Nanobody substitutions against a bacterial nuclease-domain protein

The target was a bacterial Phage-Barnase-EndoU-ColicinE5/D-RelE like nuclease 2 domain-containing protein, possibly represented here by a single domain. Its site combined strands near the N-terminus with a helical surface bearing both acidic and hydrophobic side chains.

Target sequence: MDTVISVDGVPIRLTEERWFHIVENLDDMAGHYDDVLETVADPDLVLPGYRGSLIAVRNYGRKRYLFAIYRQVSCDDGFVITAYFDSKINRKRAIWKKT

Starting nanobody (VHH) sequence: DVQLVESGGGLVQAGGSLRVSCAASGRTSSTRAMGWFRQAPGKEREFVAAIYWAGGLTYYADSVKGRFTISRDSAKNTVYLQMNSLKPEDTAVYYCAATSATRISRIGKVDSYGYWGQGTQVTVSS

This is the structural model for those sequences.
């Protein structure tokens, strides 16, 4: 298990259970463990997600954006829910952008 | 590149206090955290404390918990280490360092820090 700090200063855990679940359901995510951590820690932008979750988004080139969905449980704890690559992004919904 | 300049070192009696500062010029958003390390003669450089720029979360070595406080002023790009209840074993050169490492487990690891100051001497007399 590894933990990174979000743009809000909250520690976000990526558990082995969540990582296994991501890779089990999304074959193209294998090998991108560190990219998920980097995306949460240093995104290009953050979008609001379902039921209060947050979506960190980072451009990995070739029209591939890594979306890392996470939840901040408190100011001291959060966790990665899932992650995936997509080519489309709604920048107008961003609640945080890298300057 | 980040340039780090420490100041505030000196000689202090056991039980006393001292505050060291680190000015971090050229800092970018990729610089996630600042750390203080120290090196006594004949010893390896060791972790003392670290602080994240975002959110201000802090981490301390067990040997300094409750005695030292790390803080930052983001407007001045400056990090401080307030050292209270000083002991002779705190005598060392204190180094400011900066890291872009993403994982919290790396915050105390010397090799995670890519930028270093030249150090400031702290001497605690008995």
């Amino acid at each position: 298990m590894d933990t990174v700090i979000s743009v809000d200063g909250v520690p976000i855990r990526l558990t082995e259970e969540r990582w296994f679940h991501i890779v089990e359901n999304l074959d193209d995510m294998a090998g991108h463990y560190d990219d998920v951590l980097e995306t949460v820690a240093d995104p290009d932008l953050v979008l609001p997600g379902y039921r209060g979750s947050l979506i960190a988004v980072r451009n990995y080139g070739r029209k591939r954006y890594l979306f890392a969905i996470y939840r901040q449980v408190s100011c001291d704890d959060g966790f990665v829910i899932t992650a995936y690559f997509d080519s489309k992004i709604n920048r107008k919904r961003a609640i945080w952008k890298k300057t | 590149d980040v340039q780090l300049v420490e100041s505030g070192g000196g000689l202090v009696q056991a039980g006393g206090s001292l505050r060291v500062s680190c000015a971090a010029s050229g800092r970018t958003s990729s610089t996630r955290a600042m750390g203080w390390f120290r090196q006594a003669p004949g010893k390896e450089r060791e972790f003392v404390a670290a602080i994240y720029w975002a959110g201000g979360l802090t981490y301390y070595a067990d040997s300094v918990k409750g005695r030292f406080t790390i803080s930052r002023d983001s407007a001045k790009n400056t990090v401080y280490l307030q050292m209270n209840s000083l002991k002779p074993e705190d005598t060392a050169v204190y180094y400011c360092a900066a890291t872009s490492a993403t994982r919290i487990s790396r915050i105390g690891k010397v090799d995670s820090y890519g930028y270093w100051g030249q150090g400031t001497q702290v001497t605690v007399s008995s």

Numbering runs sequentially along each chain and follows no antibody scheme. All structures and changes in binding came from computation, not experiment.

In the starting model, the nanobody's CDR3 spanned both parts of the site. Ile104 formed a backbone-to-backbone hydrogen bond with target Thr3 and lay against Thr3, Val4 and Ile5. Binder Arg103 made salt bridges to target Asp2 and Asp34 and touched Leu37, while binder Thr102 met target Ala41. In CDR2, Tyr52 rested on target Ile5, and Leu57 on target Pro11. Arg32 in CDR1 paired with target Asp42.

1. With Ile104Thr in CDR3, the modelled interface improved. Threonine kept isoleucine's contacts and added a hydrogen bond to the backbone of target Thr3, while binder Thr102 shifted from target Ala41 to Val4 and Leu37. Both residues branch at the beta carbon, so threonine probably preserved the fit while supplying a useful hydroxyl. This candidate became the working design.

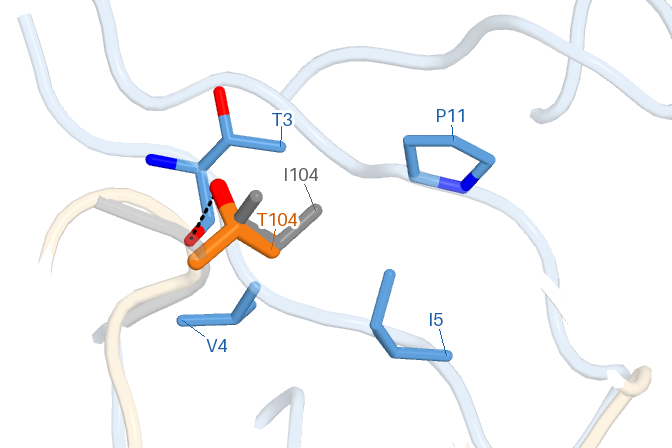
Ile104Thr is shown with the old side chain in gray, the new one in orange, and target Thr3, Val4, Ile5 and Pro11 in blue. These views use one predicted model apiece and draw its polar contacts as dashes; a bond that most other predictions lack is treated as absent in the text.

2. The CDR2 candidate Ala54Gly was predicted to bind far worse than the working design. Alanine had only grazed target Ile5, Ser6, Val7 and Gly9, yet without its methyl group the nanobody could not be placed reliably. Such light contacts hardly explained the loss, although glycine may have loosened the loop.

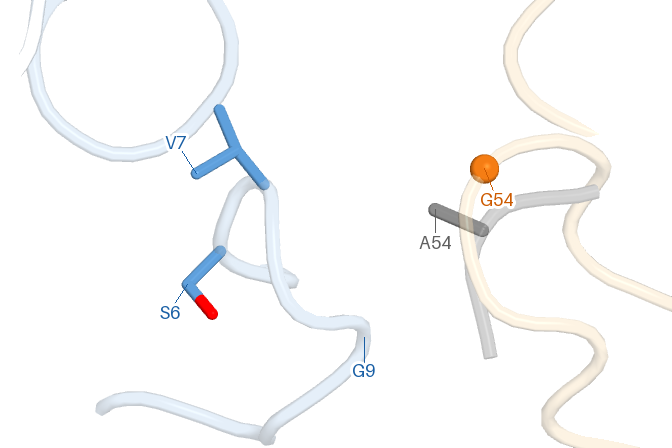
Ala54Gly appears beside target Ser6, Val7 and Gly9.

3. Thr104Ala was expected to give a much weaker binder. No dependable model of the complex emerged. Alanine lacks both the hydroxyl and the branch of threonine, which suggested that the backbone alone could not hold CDR3 against target Thr3, Val4 and Ile5.

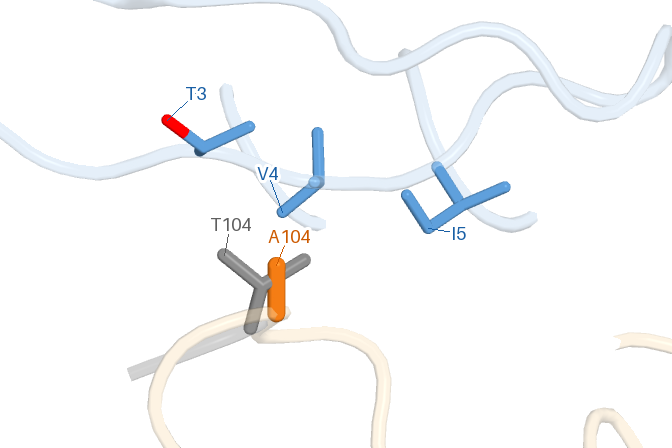
Thr104Ala is drawn with target Thr3, Val4 and Ile5.

4. Thr104Ser was predicted to bind far more weakly, and its position on the target was uncertain. Serine retains a hydroxyl that might reach target Thr3 but lacks threonine's methyl group. Since isoleucine had been tolerated, beta branching seemed the more important feature, perhaps for packing and for favoring an extended backbone.

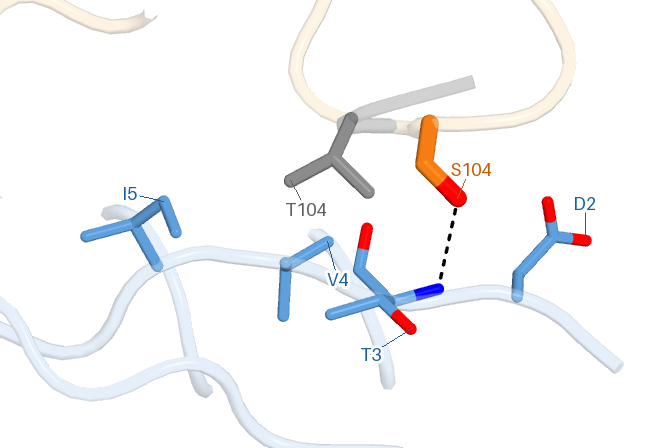
Thr104Ser is shown near target Asp2, Thr3, Val4 and Ile5.

5. With Ala54Ser, the modelled interface deteriorated. Serine brushed target Ile5, Ser6, Val7 and Gly9 just as alanine had, so the contacts offered no explanation. A hydroxyl may have been costly to strip of water beside this largely nonpolar patch. Alanine stayed.

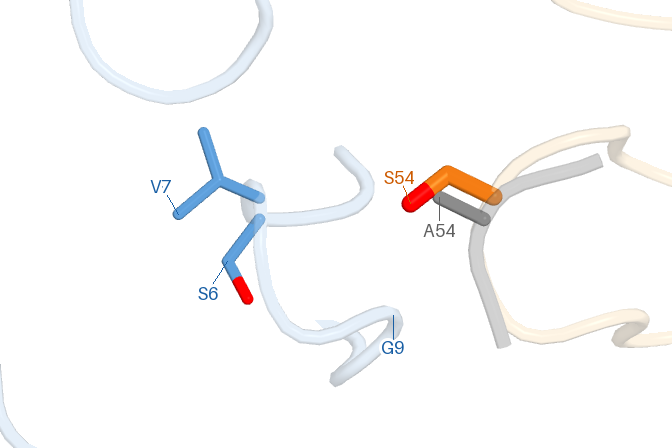
Ala54Ser is pictured with target Ser6, Val7 and Gly9.

6. The neighboring CDR2 substitution Gly55Lys was predicted to bind much worse. Glycine had lain just within reach of target Gly9, and the lysine candidate yielded no trustworthy arrangement. A side chain might have crowded the strand or disturbed a turn that depended on glycine's backbone freedom.

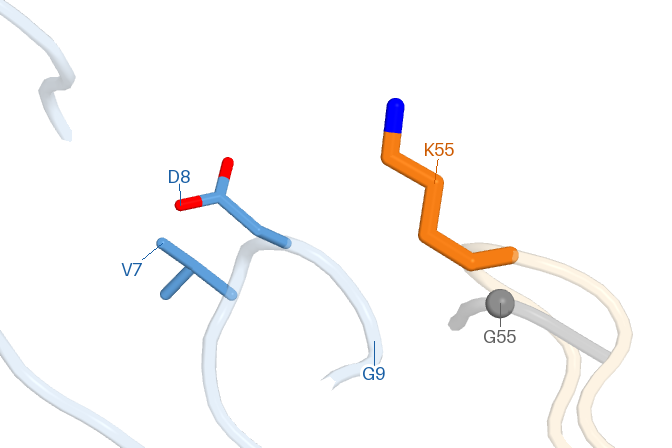
Gly55Lys appears with target Val7, Asp8 and Gly9.

7. Arg32His in CDR1 left predicted binding about the same. In the working design, arginine formed salt bridges with target Glu38 and Asp42, whereas histidine simply rested against Asp42. Binder Thr102 also moved from target Val4 and Leu37 back to Ala41. The salt bridges apparently offered little net benefit, but the substitution was not kept.

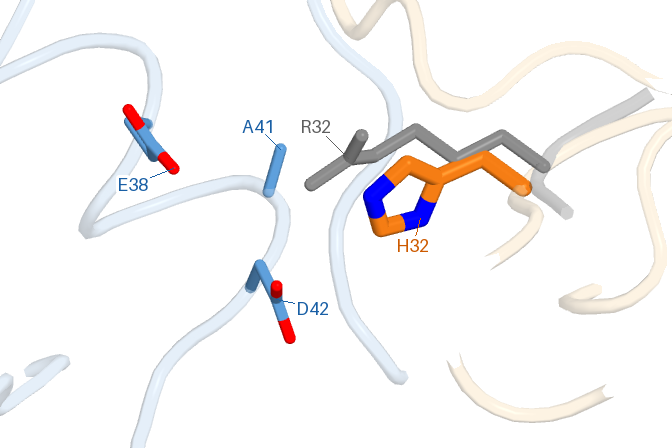
Arg32His is shown beside target Glu38, Ala41 and Asp42.

8. The candidate carrying Tyr52Asn in CDR2 was expected to be a weaker binder. Asparagine still touched target Ile5, but binder Thr104 lost contact with target Val4, and binder Thr102 traded target Val4 and Leu37 for Ala41. The broad aromatic ring may have helped seat the nanobody along the strand.

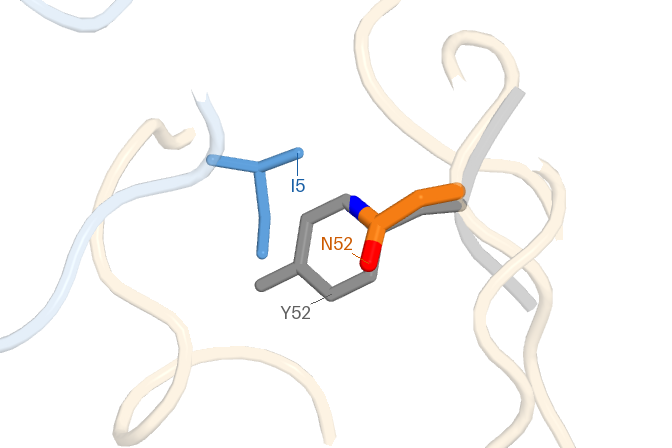
Tyr52Asn is drawn with target Ile5.

9. With Arg32Leu, the nanobody was predicted to bind far more tightly. Leucine gave up the salt bridges to target Glu38 and Asp42 and lay against Asp42. Elsewhere, binder Ala54 settled onto target Val7, and binder Thr102 exchanged target Val4 and Leu37 for Glu38 and Ala41. Histidine had removed the same salt bridges without benefit, so leucine's nonpolar shape probably allowed a better overall fit. This candidate became the working design.

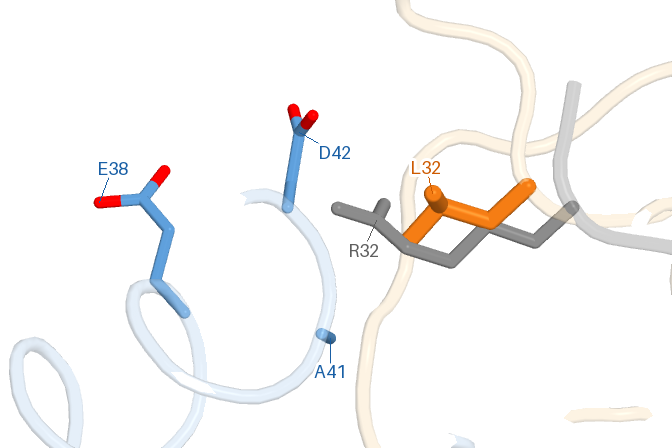
Arg32Leu appears next to target Glu38, Ala41 and Asp42.

10. Predicted binding was essentially unchanged by Arg103Lys in CDR3. Lysine reproduced the salt bridges with target Asp2 and Asp34 and the packing against Asp2 and Leu37. Either long, positively charged side chain seemed to suit this acidic spot, and the working design retained arginine.

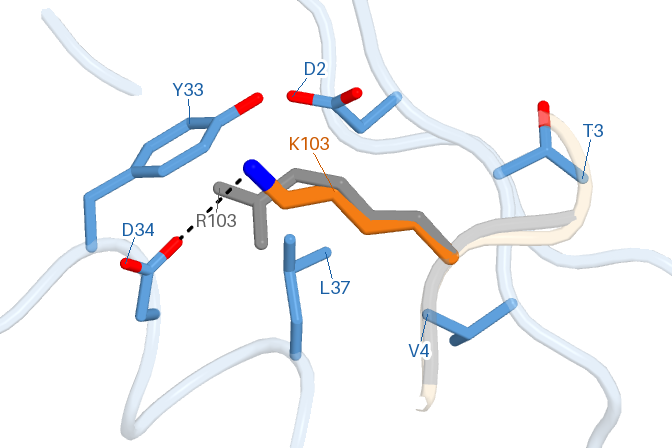
Arg103Lys is shown among target Asp2, Tyr33, Asp34 and Leu37.

11. Gly55His made the modelled interface deteriorate sharply. Where glycine had only skimmed target Gly9, histidine pressed against Ile5 and Gly9, but binder Ala54 lost its packing with target Val7. Together with the lysine result, this suggested that bulk here disrupted the seating of CDR2 even when it created contacts.

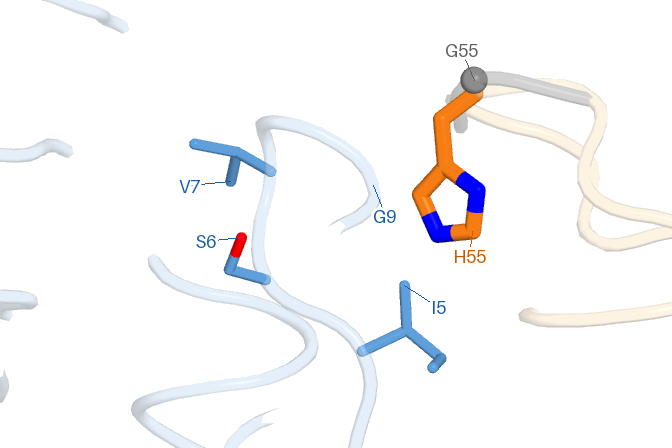
Gly55His is drawn with target Ile5, Ser6, Val7 and Gly9, with the old binder laid onto the new pose.

12. Thr104Tyr was predicted to bind much worse. The complex could not be modelled with confidence, leaving the fate of the hydrogen bonds to target Thr3 unknown. Tyrosine lacks a beta branch and was probably too large for a position so close to the target's backbone.

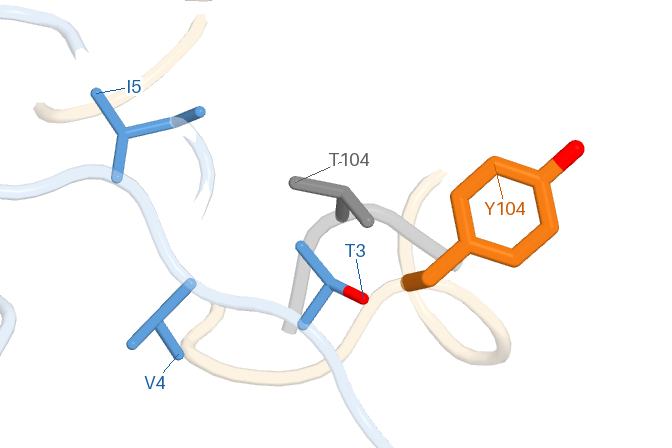
Thr104Tyr is pictured beside target Thr3, Val4 and Ile5.

13. Thr102Pro in CDR3 was expected to give a stronger binder. Threonine had touched target Glu38 and Ala41, while proline lay against Val4, Leu37 and Glu38, bridging strand and helix. In CDR1, Leu32 gained contact with target Ala41, and binder Ser30 formed hydrogen bonds to target Asp42 and Lys98. The nonpolar ring plausibly suited the hydrophobic patch and stiffened the loop. The substitution was carried forward.

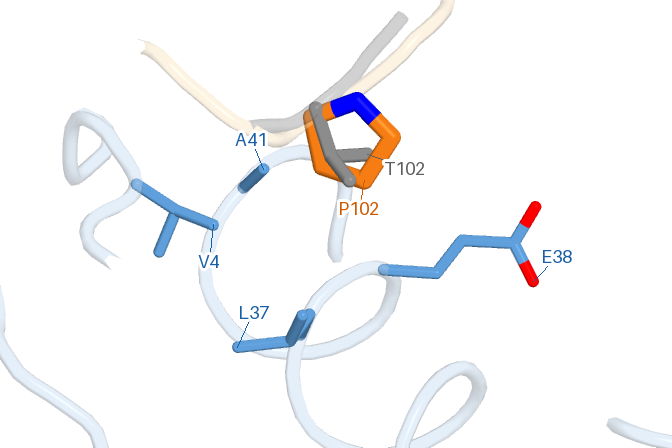
Thr102Pro appears with target Val4, Leu37, Glu38 and Ala41.

14. The Arg103Leu candidate was predicted to bind far more weakly, and no reliable binding geometry was found. Leucine might pack against target Leu37 but cannot form arginine's salt bridges to Asp2 and Asp34. Given that lysine had been tolerated, loss of the positive charge was the likely cause.

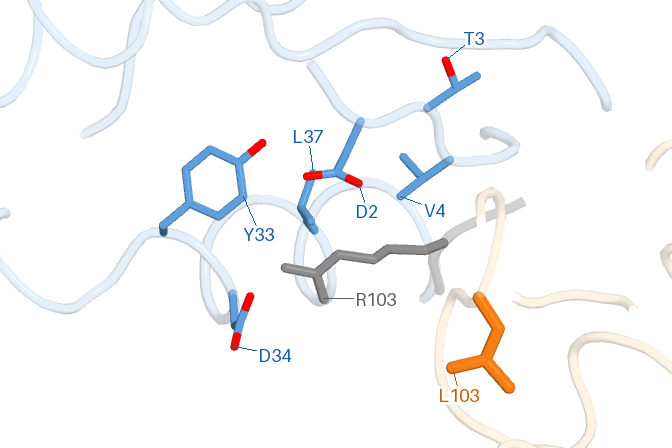
Arg103Leu is shown with target Asp2, Tyr33, Asp34 and Leu37, with the variant laid onto the earlier design's pose.

15. Tyr52Glu was expected to produce a much weaker binder. Its placement was too uncertain for new contacts to be read. Replacing the ring that had covered target Ile5 with a carboxylate probably sacrificed packing and put a charge beside a hydrophobic side chain.

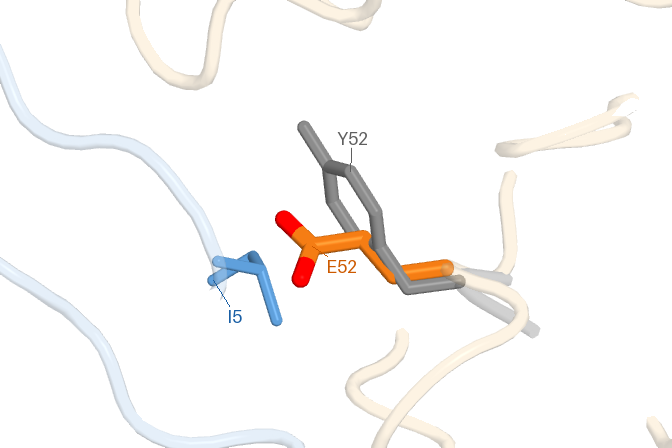
Tyr52Glu is drawn with target Ile5, with the variant laid onto the earlier design's pose.

16. With Tyr52Val, the nanobody was predicted to bind far worse, again without a convincing bound arrangement. Valine is hydrophobic but short, so nonpolar character alone seemed insufficient against target Ile5. Every replacement tried here was consistent with a need for tyrosine's reach or flat ring.

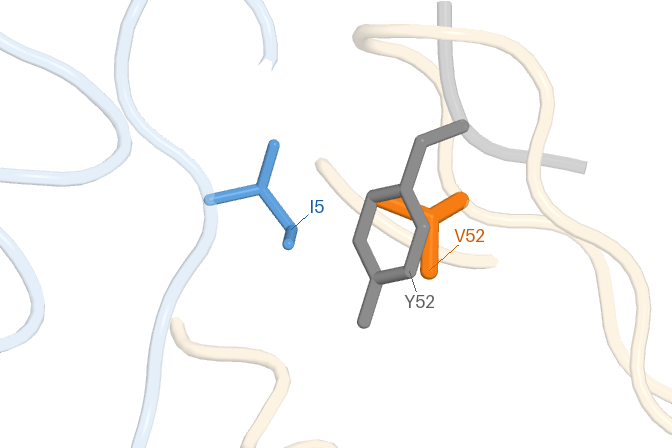
Tyr52Val appears beside target Ile5.

The best design overall was Arg32Leu + Thr102Pro + Thr104 from the Ile104Thr substitution. It was predicted to bind far better than the starting nanobody, and its interface was modelled with confidence.

Final sequence: DVQLVESGGGLVQAGGSLRVSCAASGRTSSTLAMGWFRQAPGKEREFVAAIYWAGGLTYYADSVKGRFTISRDSAKNTVYLQMNSLKPEDTAVYYCAATSAPRTSRIGKVDSYGYWGQGTQVTVSS

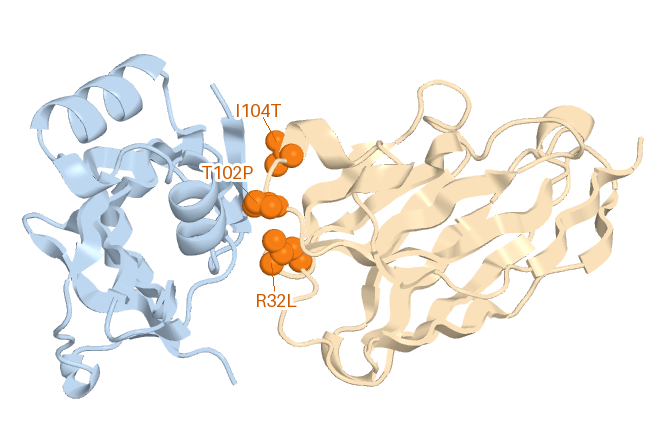
The whole final complex is shown with the target in pale blue, the binder in pale orange, and the side chains from Arg32Leu + Thr102Pro + Ile104Thr as orange spheres.

Against this target, the predictions favored an interface centered on CDR3. Binder position 104 called for a beta-branched residue, preferably threonine, to pack along target Thr3 to Ile5 and hydrogen-bond to the Thr3 backbone. Position 103 needed arginine or lysine for target Asp2 and Asp34, and proline at 102 suited target Val4, Leu37 and Glu38.

Around that center, the models preferred leucine at binder position 32, against target Ala41 and Asp42, despite the nearby negative charges. In CDR2 they favored keeping Tyr52 on target Ile5, Ala54 by target Val7, and glycine at 55. Binder Ser30 and Leu57 also made contacts but were never varied. The changes to avoid, by these predictions, were losing the beta branch at 104, the charge at 103 or the ring at 52, placing glycine or serine at 54, and adding bulk at 55.